# Nanobody substitutions against an Arequatrovirus tail assembly chaperone

Target, the Arequatrovirus tail assembly chaperone: MASYSLDDIRAAADAKYSSTDITVDEKTTARLLNPLRLSKEKREELQGIQDRMDSEGVDQEALLAEAIMIVVDHPVKGKALLKAVAGDLAVLAQIFNTYIEGAQVGEASASAA

Starting nanobody: QVQLQESGGGLVQAGGSLRLSCAASAALSDILYVGWYRQAPGKERAAAAAAFLQLFTSAADSVKGRFTISRDNAKNTVYLQMNSLKPEDTAVYYCAAKVIDYSGTKYWGQGTQVTVSS

The two are predicted to dock like this:
Amino acid sequence: MASYSLDDIRAAADAKYSSTDITVDEKTTARLLNPLRLSKEKREELQGIQDRMDSEGVDQEALLAEAIMIVVDHPVKGKALLKAVAGDLAVLAQIFNTYIEGAQVGEASASAA
Amino acid sequence: QVQLQESGGGLVQAGGSLRLSCAASAALSDILYVGWYRQAPGKERAAAAAAFLQLFTSAADSVKGRFTISRDNAKNTVYLQMNSLKPEDTAVYYCAAKVIDYSGTKYWGQGTQVTVSS
């Protein structure tokens, strides 16, 4: 019979739904939280970004920067990351591709559906 | 330039299900946003369901709980699963996408007809 403490359950969840950690420098790591770890408020903010995606002339760099600030564990770390990226859209895109890959726990392959 | 092609439309009885497919010429990792839109006769095209950054999905209130967006990255294909279909879901369904670039261009497919009979 297996018995699990809540702390054991939390540790398993932390490992499975881990953050994407981006080292900005030796003292600064920006932690992008797994979507399952976001508050309801943060999830609603991300949904609002979708409505703005339909607008003409949307600034993709600004939009991706906003998404980083929504998913980061601390705003100061997010700002440090964005400053180091310095508006490089290719780097922003790669940050999100890395985040998406790490966050796809439970994403089913559509070939099985 | 990205090309999108919808398929899977057709005639179905109310209460039935359909799955629409949207094949993209670009890798889905290069797609910032993908959405399904529909246009009924005499009405403006309206959003039905969408995904931002491949992770964050939404659906219009009229289809929430019935329509689900999903994807297959290996096939560069986005799906719309439509369940519990109603006659008012009759429309031409379009997929559209924005890629990660500086243009902000939204690319549209040609549309696929969905007809729900009572």

The site was largely helical. In the starting model, the binder's CDR1 lay against target Met53, Asp54, Gln60 and Leu64, CDR2 covered a hydrophobic stretch including Pro35, Leu46 and Phe96, and CDR3 reached Gln60, Leu89 and Ala93. Residues are numbered sequentially along each chain, without an antibody numbering scheme.

All structures were modelled, and all effects on binding were predicted from those models rather than measured. Each mutant was built on the baseline, the best design up to that point, and compared with it.

## 1. Position 98

Changing lysine 98 to glutamine was predicted to be helpful. The lysine had hydrogen-bonded to the backbone of target Met53 and Ser55, whereas glutamine only grazed Met53 and Gln60. The contacts did not explain the gain, although a neutral side chain may cost less to shield from water. This mutant became the baseline.

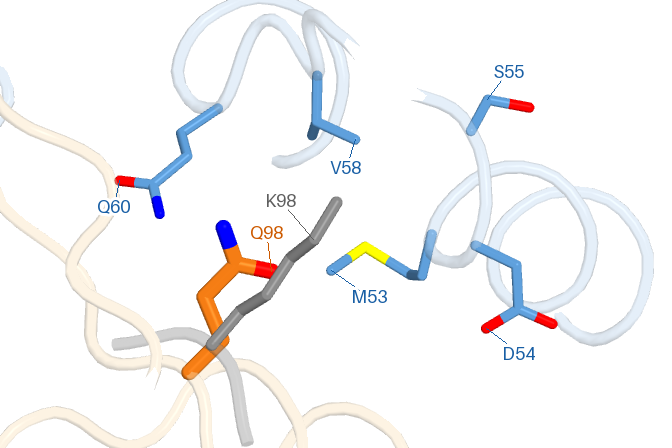
Lysine 98 to glutamine near target Met53, Ser55 and Gln60, with the old side chain gray, the new one orange and target residues blue. Only one of the repeated predictions is pictured each time, with dashes for its possible hydrogen bonds; the description keeps to bonds found in a majority of the models.

## 2. Positions 101 and 102

Aspartate 101 to valine with tyrosine 102 to isoleucine was expected to hurt badly. The aspartate's backbone had bonded to target Gln60, and the tyrosine had rested against target Leu89. The mutant could not be placed reliably, perhaps because two β-branched residues altered the shape of CDR3. It was discarded.

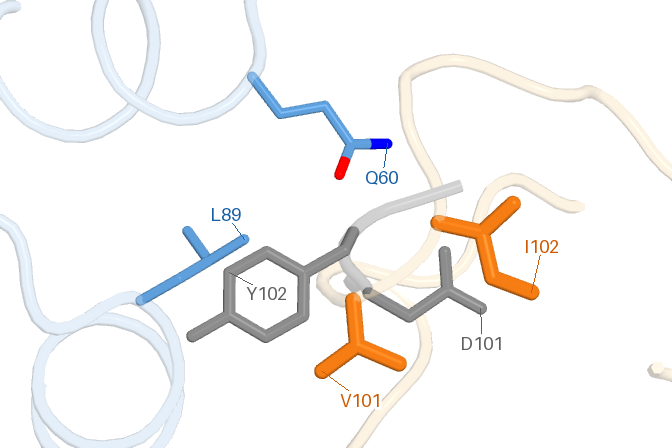
Aspartate 101 to valine and tyrosine 102 to isoleucine, with target Gln60 and Leu89.

## 3. Positions 52 and 54

Phenylalanine 52 to histidine and glutamine 54 to tryptophan were together expected to reduce affinity sharply. The phenylalanine had lain against target Ile49, Gln50 and Ala67, while the glutamine brushed target Ile100. No dependable complex emerged. Histidine may have been too polar for that patch, or tryptophan too bulky, and neither was kept.

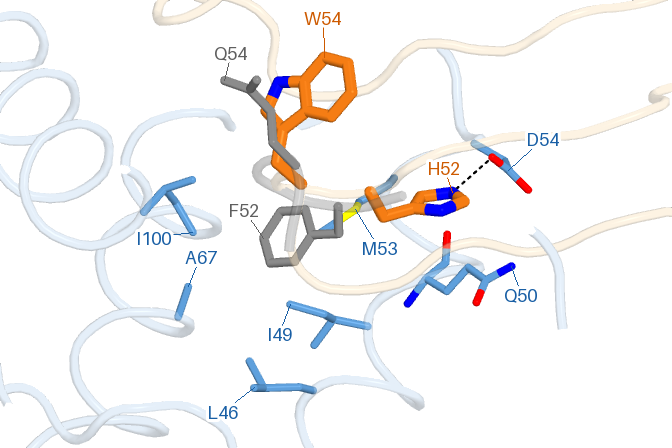
Phenylalanine 52 to histidine and glutamine 54 to tryptophan, with target Ile49, Gln50, Ala67 and Ile100.

## 4. Positions 32 and 100

Leucine 32 to valine plus isoleucine 100 to glycine was predicted to be very harmful. The leucine had contacted target Met53, Gln60 and Leu64, and the isoleucine target Leu64, Leu89 and Ala93. Shrinking both probably removed much of the hydrophobic contact around Leu64. The mutant's placement was uncertain, and the baseline stood.

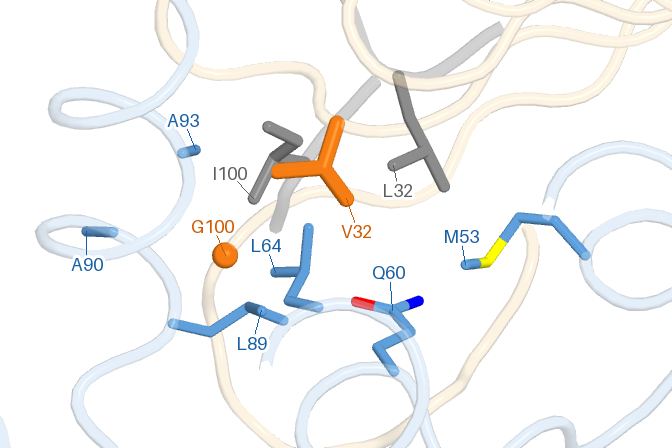
Leucine 32 to valine and isoleucine 100 to glycine, with target Met53, Gln60, Leu64, Leu89 and Ala93.

## 5. Positions 29 and 33

Serine 29 to asparagine with tyrosine 33 to arginine was expected to enhance affinity. Neither residue at 29 contacted the target steadily. Arginine kept the tyrosine's contact with target Met53 and replaced its hydrogen bond to Asp54 with a salt bridge. Charge pairing was the likelier explanation, although it was not tested alone. Both substitutions entered the baseline.

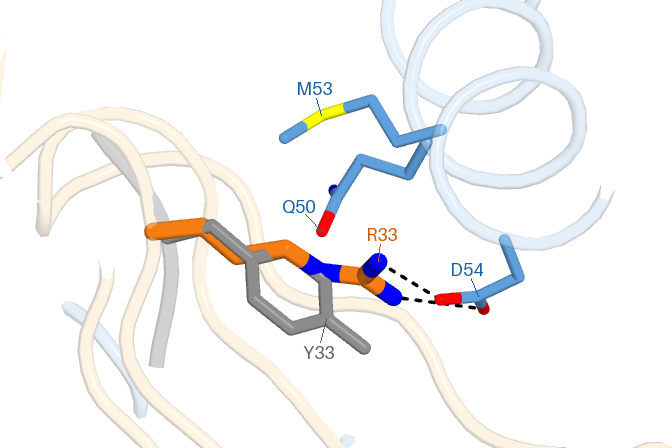
Tyrosine 33 to arginine, with target Gln50, Met53 and Asp54.

## 6. Positions 32 and 98

Combining leucine 32 to tyrosine with glutamine 98 to isoleucine was expected to hurt considerably. Both original residues had lain by target Met53 and Gln60, the leucine also reaching Leu64. Bulkier replacements may have crowded that shared space, but without a trustworthy model neither could be singled out. The pair was dropped.

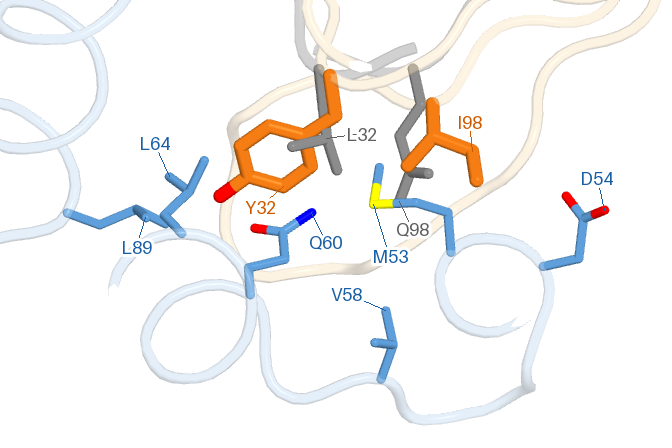
Leucine 32 to tyrosine and glutamine 98 to isoleucine, with target Met53, Gln60 and Leu64.

## 7. Positions 102 and 104

Tyrosine 102 to arginine with glycine 104 to phenylalanine was predicted to be harmless but no real improvement. Arginine gave up most of the tyrosine's contact with target Leu89. Where glycine had only skimmed target Gln60, phenylalanine lay across Gln60, Glu61, Leu64 and Leu89. Gain and loss may have cancelled, though neighbouring contacts also changed. The baseline was retained.

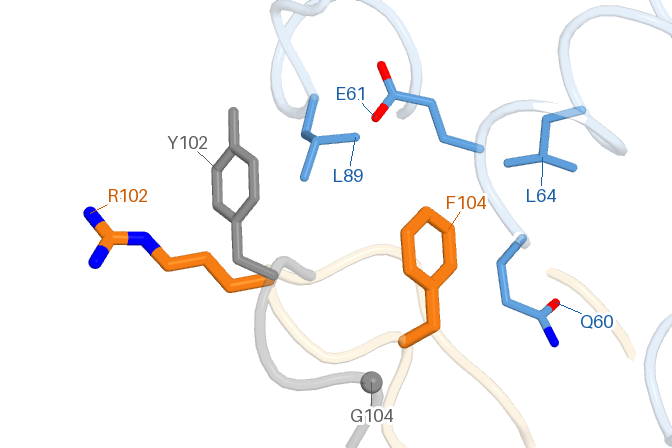
Glycine 104 to phenylalanine and tyrosine 102 to arginine, with target Gln60, Glu61, Leu64 and Leu89.

## 8. Position 56

On its own, phenylalanine 56 to leucine was predicted to be strongly harmful. The ring had contacted target Pro35, Leu46 and Tyr99, while the residue's backbone bonded to target Gln50. Leucine gave no reliable binding arrangement, suggesting that this patch needed a broader side chain. Phenylalanine stayed.

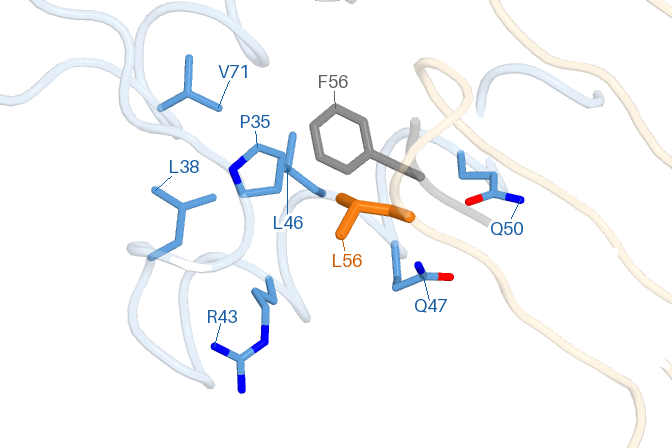
Phenylalanine 56 to leucine, with target Pro35, Leu38, Leu46 and Gln50.

## 9. Positions 50 and 56

Alanine 50 to leucine alongside phenylalanine 56 to leucine was expected to reduce affinity greatly. Like the alanine, binder Leu50 hardly reached target Gln50. Binder Leu56 kept only the contact with target Leu46, and the nanobody shifted, drawing its Phe52 away from target Leu63 and Ala67. Added bulk at 50 apparently could not replace the ring, and the mutant was set aside.

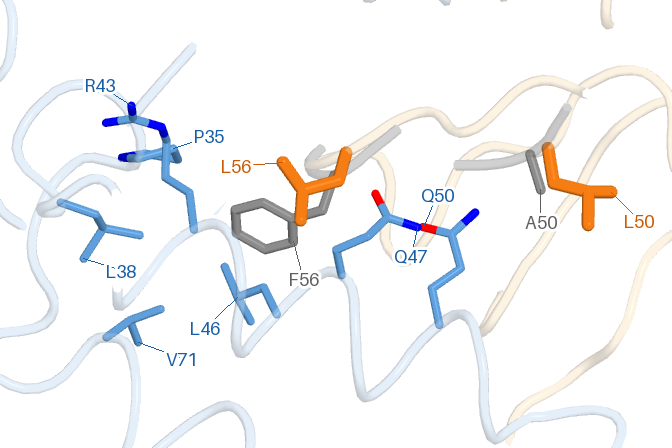
Phenylalanine 56 to leucine and alanine 50 to leucine, with target Pro35, Leu46 and Gln50.

## 10. Position 57

Threonine 57 to valine was expected to hurt substantially. Its contact moved from Ala113 to Ala110 near the target's C-terminus. Binder Lys106 gained a salt bridge to target Asp54, but binder Phe52 and Ile100 lost target Leu63 and Leu64, respectively. Valine resembles threonine in shape, so the missing hydroxyl may have mattered, although the contacts did not explain so large an effect. Threonine was kept.

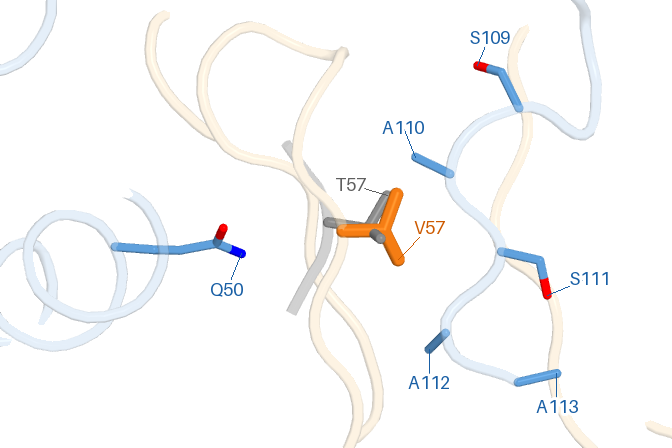
Threonine 57 to valine, with target Ala110 and Ala113.

## 11. Positions 32 and 102

Leucine 32 to tyrosine with tyrosine 102 to arginine was predicted to be harmful. Binder Tyr32 preserved the leucine's contacts and added a hydrogen bond to target Gln60. Arginine again made little contact with target Leu89, this time with no ring at 104 to cover it, and binder Phe52 lost target Ile49 and Leu63. These losses plausibly outweighed the new bond, and the baseline was unchanged.

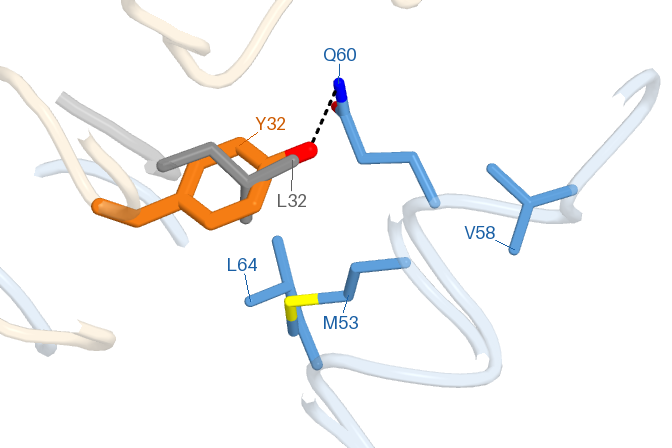
Leucine 32 to tyrosine, with target Met53, Gln60 and Leu64.

## 12. Positions 50 and 57

A large drop in affinity was expected from alanine 50 to tyrosine with threonine 57 to serine. The alanine had sat at the edge of target Gln50, and the threonine against target Ala113. The complex could not be modelled with confidence. Tyrosine may not have fitted, or serine may have supported CDR2 less well. Neither was adopted.

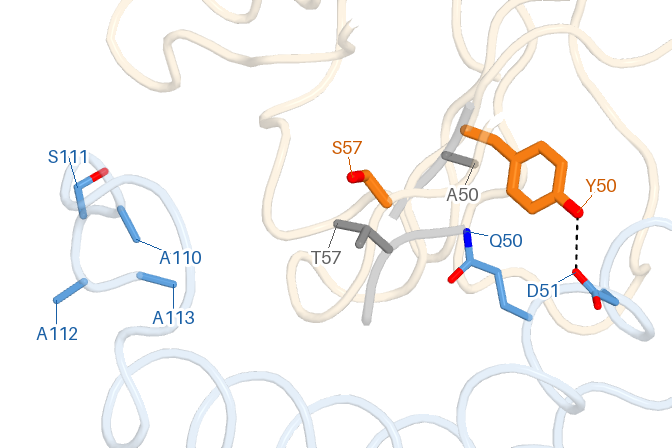
Threonine 57 to serine and alanine 50 to tyrosine, with target Gln50 and Ala113.

## 13. Positions 53 and 102

Leucine 53 to isoleucine plus tyrosine 102 to glycine was predicted to be highly harmful. The nanobody moved, and isoleucine kept target Phe96 while trading Leu64 for Tyr99 and Ile100. Glycine formed backbone hydrogen bonds with target Gln60 but lost the contact with Leu89. Those bonds may have been a poor exchange for hydrophobic contact. The mutant was not carried forward.

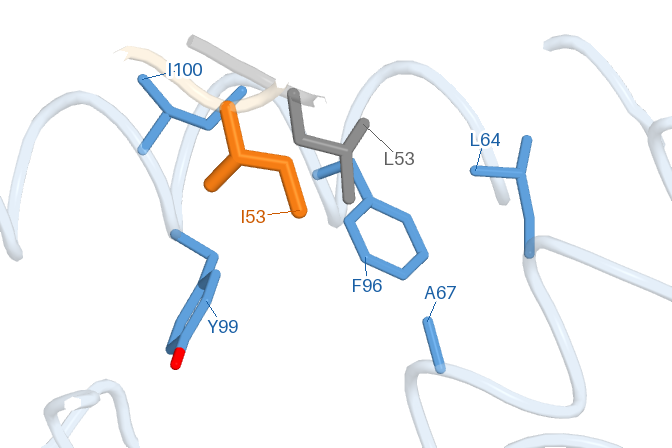
Leucine 53 to isoleucine, with target Leu64, Phe96, Tyr99 and Ile100.

## 14. Positions 33 and 57

Arginine 33 to glutamine with threonine 57 to histidine was expected to hurt severely. Glutamine still touched target Met53 but lost the salt bridge to Asp54, which binder Lys106 now engaged. Histidine left target Ala113, and its backbone bonded to target Gln47. The result fitted a preference for positive charge at 33, but replacing the threonine could also have caused it. Both were reverted.

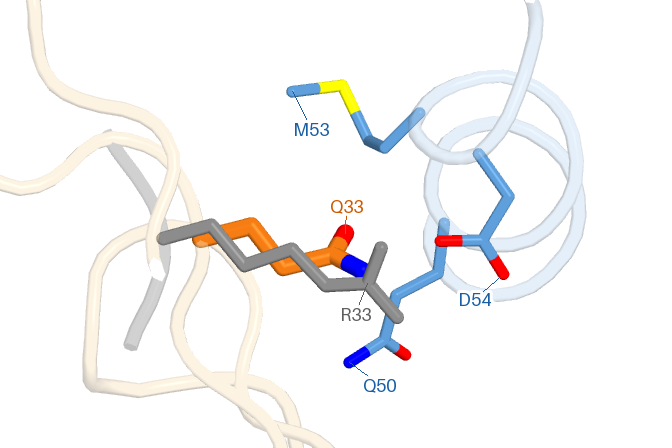
Arginine 33 to glutamine, with target Gln50, Met53 and Asp54.

## 15. Positions 59 and 99

Alanine 59 to methionine and valine 99 to glutamine were jointly expected to reduce affinity markedly. The alanine had no stable target contact, and the valine bonded to target Gln60 through its backbone. The mutant yielded no convincing complex, which may reflect altered loop shape more than lost side-chain contact. The baseline remained.

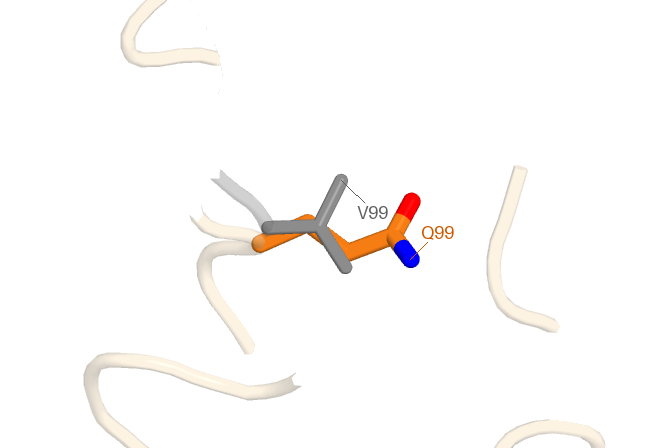
Valine 99 to glutamine, with no target residue close enough to be drawn.

## 16. Positions 101 and 102

Aspartate 101 to phenylalanine with tyrosine 102 to tryptophan was predicted to be very harmful. The original pair had supplied a backbone bond to target Gln60 and contact with target Leu89, and the mutant's orientation was unresolved. As in mutant 2, making this turn more hydrophobic may have disturbed its shape. The pair was discarded.

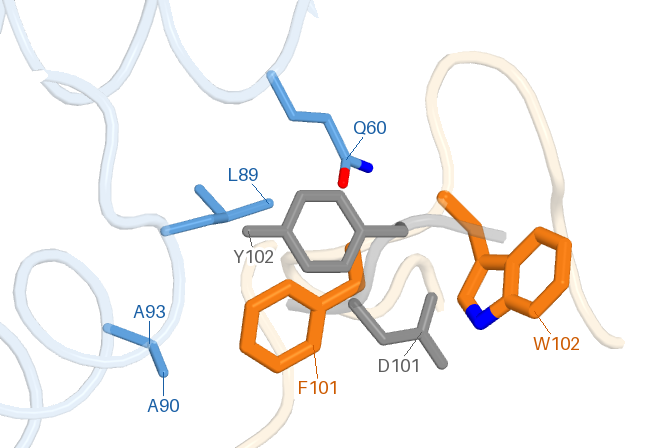
Aspartate 101 to phenylalanine and tyrosine 102 to tryptophan, with target Gln60, Leu89 and Ala93.

## 17. Positions 32 and 104

Leucine 32 to tyrosine with glycine 104 to phenylalanine was expected to help. Tyrosine kept target Met53 and Leu64 and hydrogen-bonded to Gln60, while phenylalanine covered target Gln60, Glu61, Leu64 and Leu89. The nanobody shifted, its Phe52 exchanging target Ile49 and Leu63 for Leu64, and its Asn29 bonding to target Glu101. Neither substitution was tested alone, but arginine 102 may have masked their value in mutants 7 and 11. This mutant became the baseline.

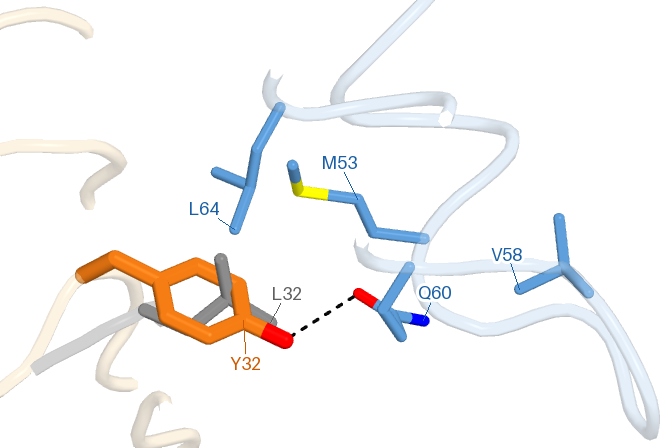
Leucine 32 to tyrosine, with target Met53, Gln60 and Leu64.

## Final design and target preferences

The best design overall was mutant 17: QVQLQESGGGLVQAGGSLRLSCAASAALNDIYRVGWYRQAPGKERAAAAAAFLQLFTSAADSVKGRFTISRDNAKNTVYLQMNSLKPEDTAVYYCAAQVIDYSFTKYWGQGTQVTVSS

It carried Asn29, Tyr32, Arg33, Gln98 and Phe104. Its interface was modelled confidently, and it was predicted to bind far better than the starting nanobody.

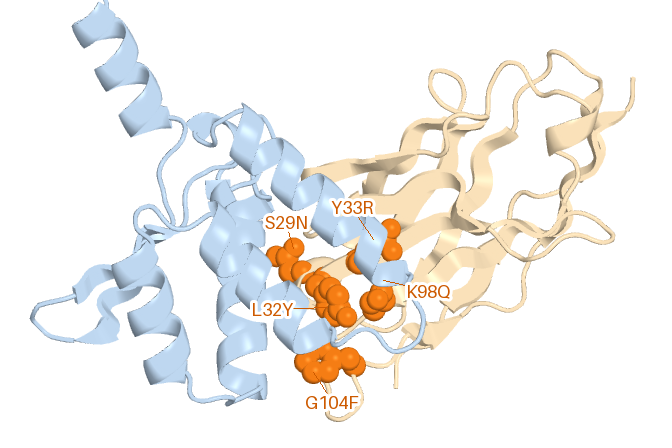
The final complex, with the target pale blue, the binder pale orange and side chains that differ from the start as orange spheres.

The predictions favored broad hydrophobic coverage. Binder Tyr32, Phe52, Ile100 and Phe104 converged on target Leu64, with the last two also covering Leu89. Binder Leu53 lay against target Phe96, Tyr99 and Ile100. At binder position 56, beside target Pro35 and Leu46, an aromatic ring was clearly preferred to leucine.

They also favored complementary polar partners. Target Asp54 paired with the positive binder Arg33 and Lys106 and hydrogen-bonded to framework Tyr37. Target Gln60 bonded to binder Tyr32 and Gln98, and neutral glutamine was preferred to lysine at 98.

The changes to avoid were shrinking binder Phe56 and replacing Thr57. Less certainly, because they came only in pairs, the predictions also disfavored trimming the binder's hydrophobic side chains around target Leu64, enlarging binder Ala50, and altering binder residues 99 to 102.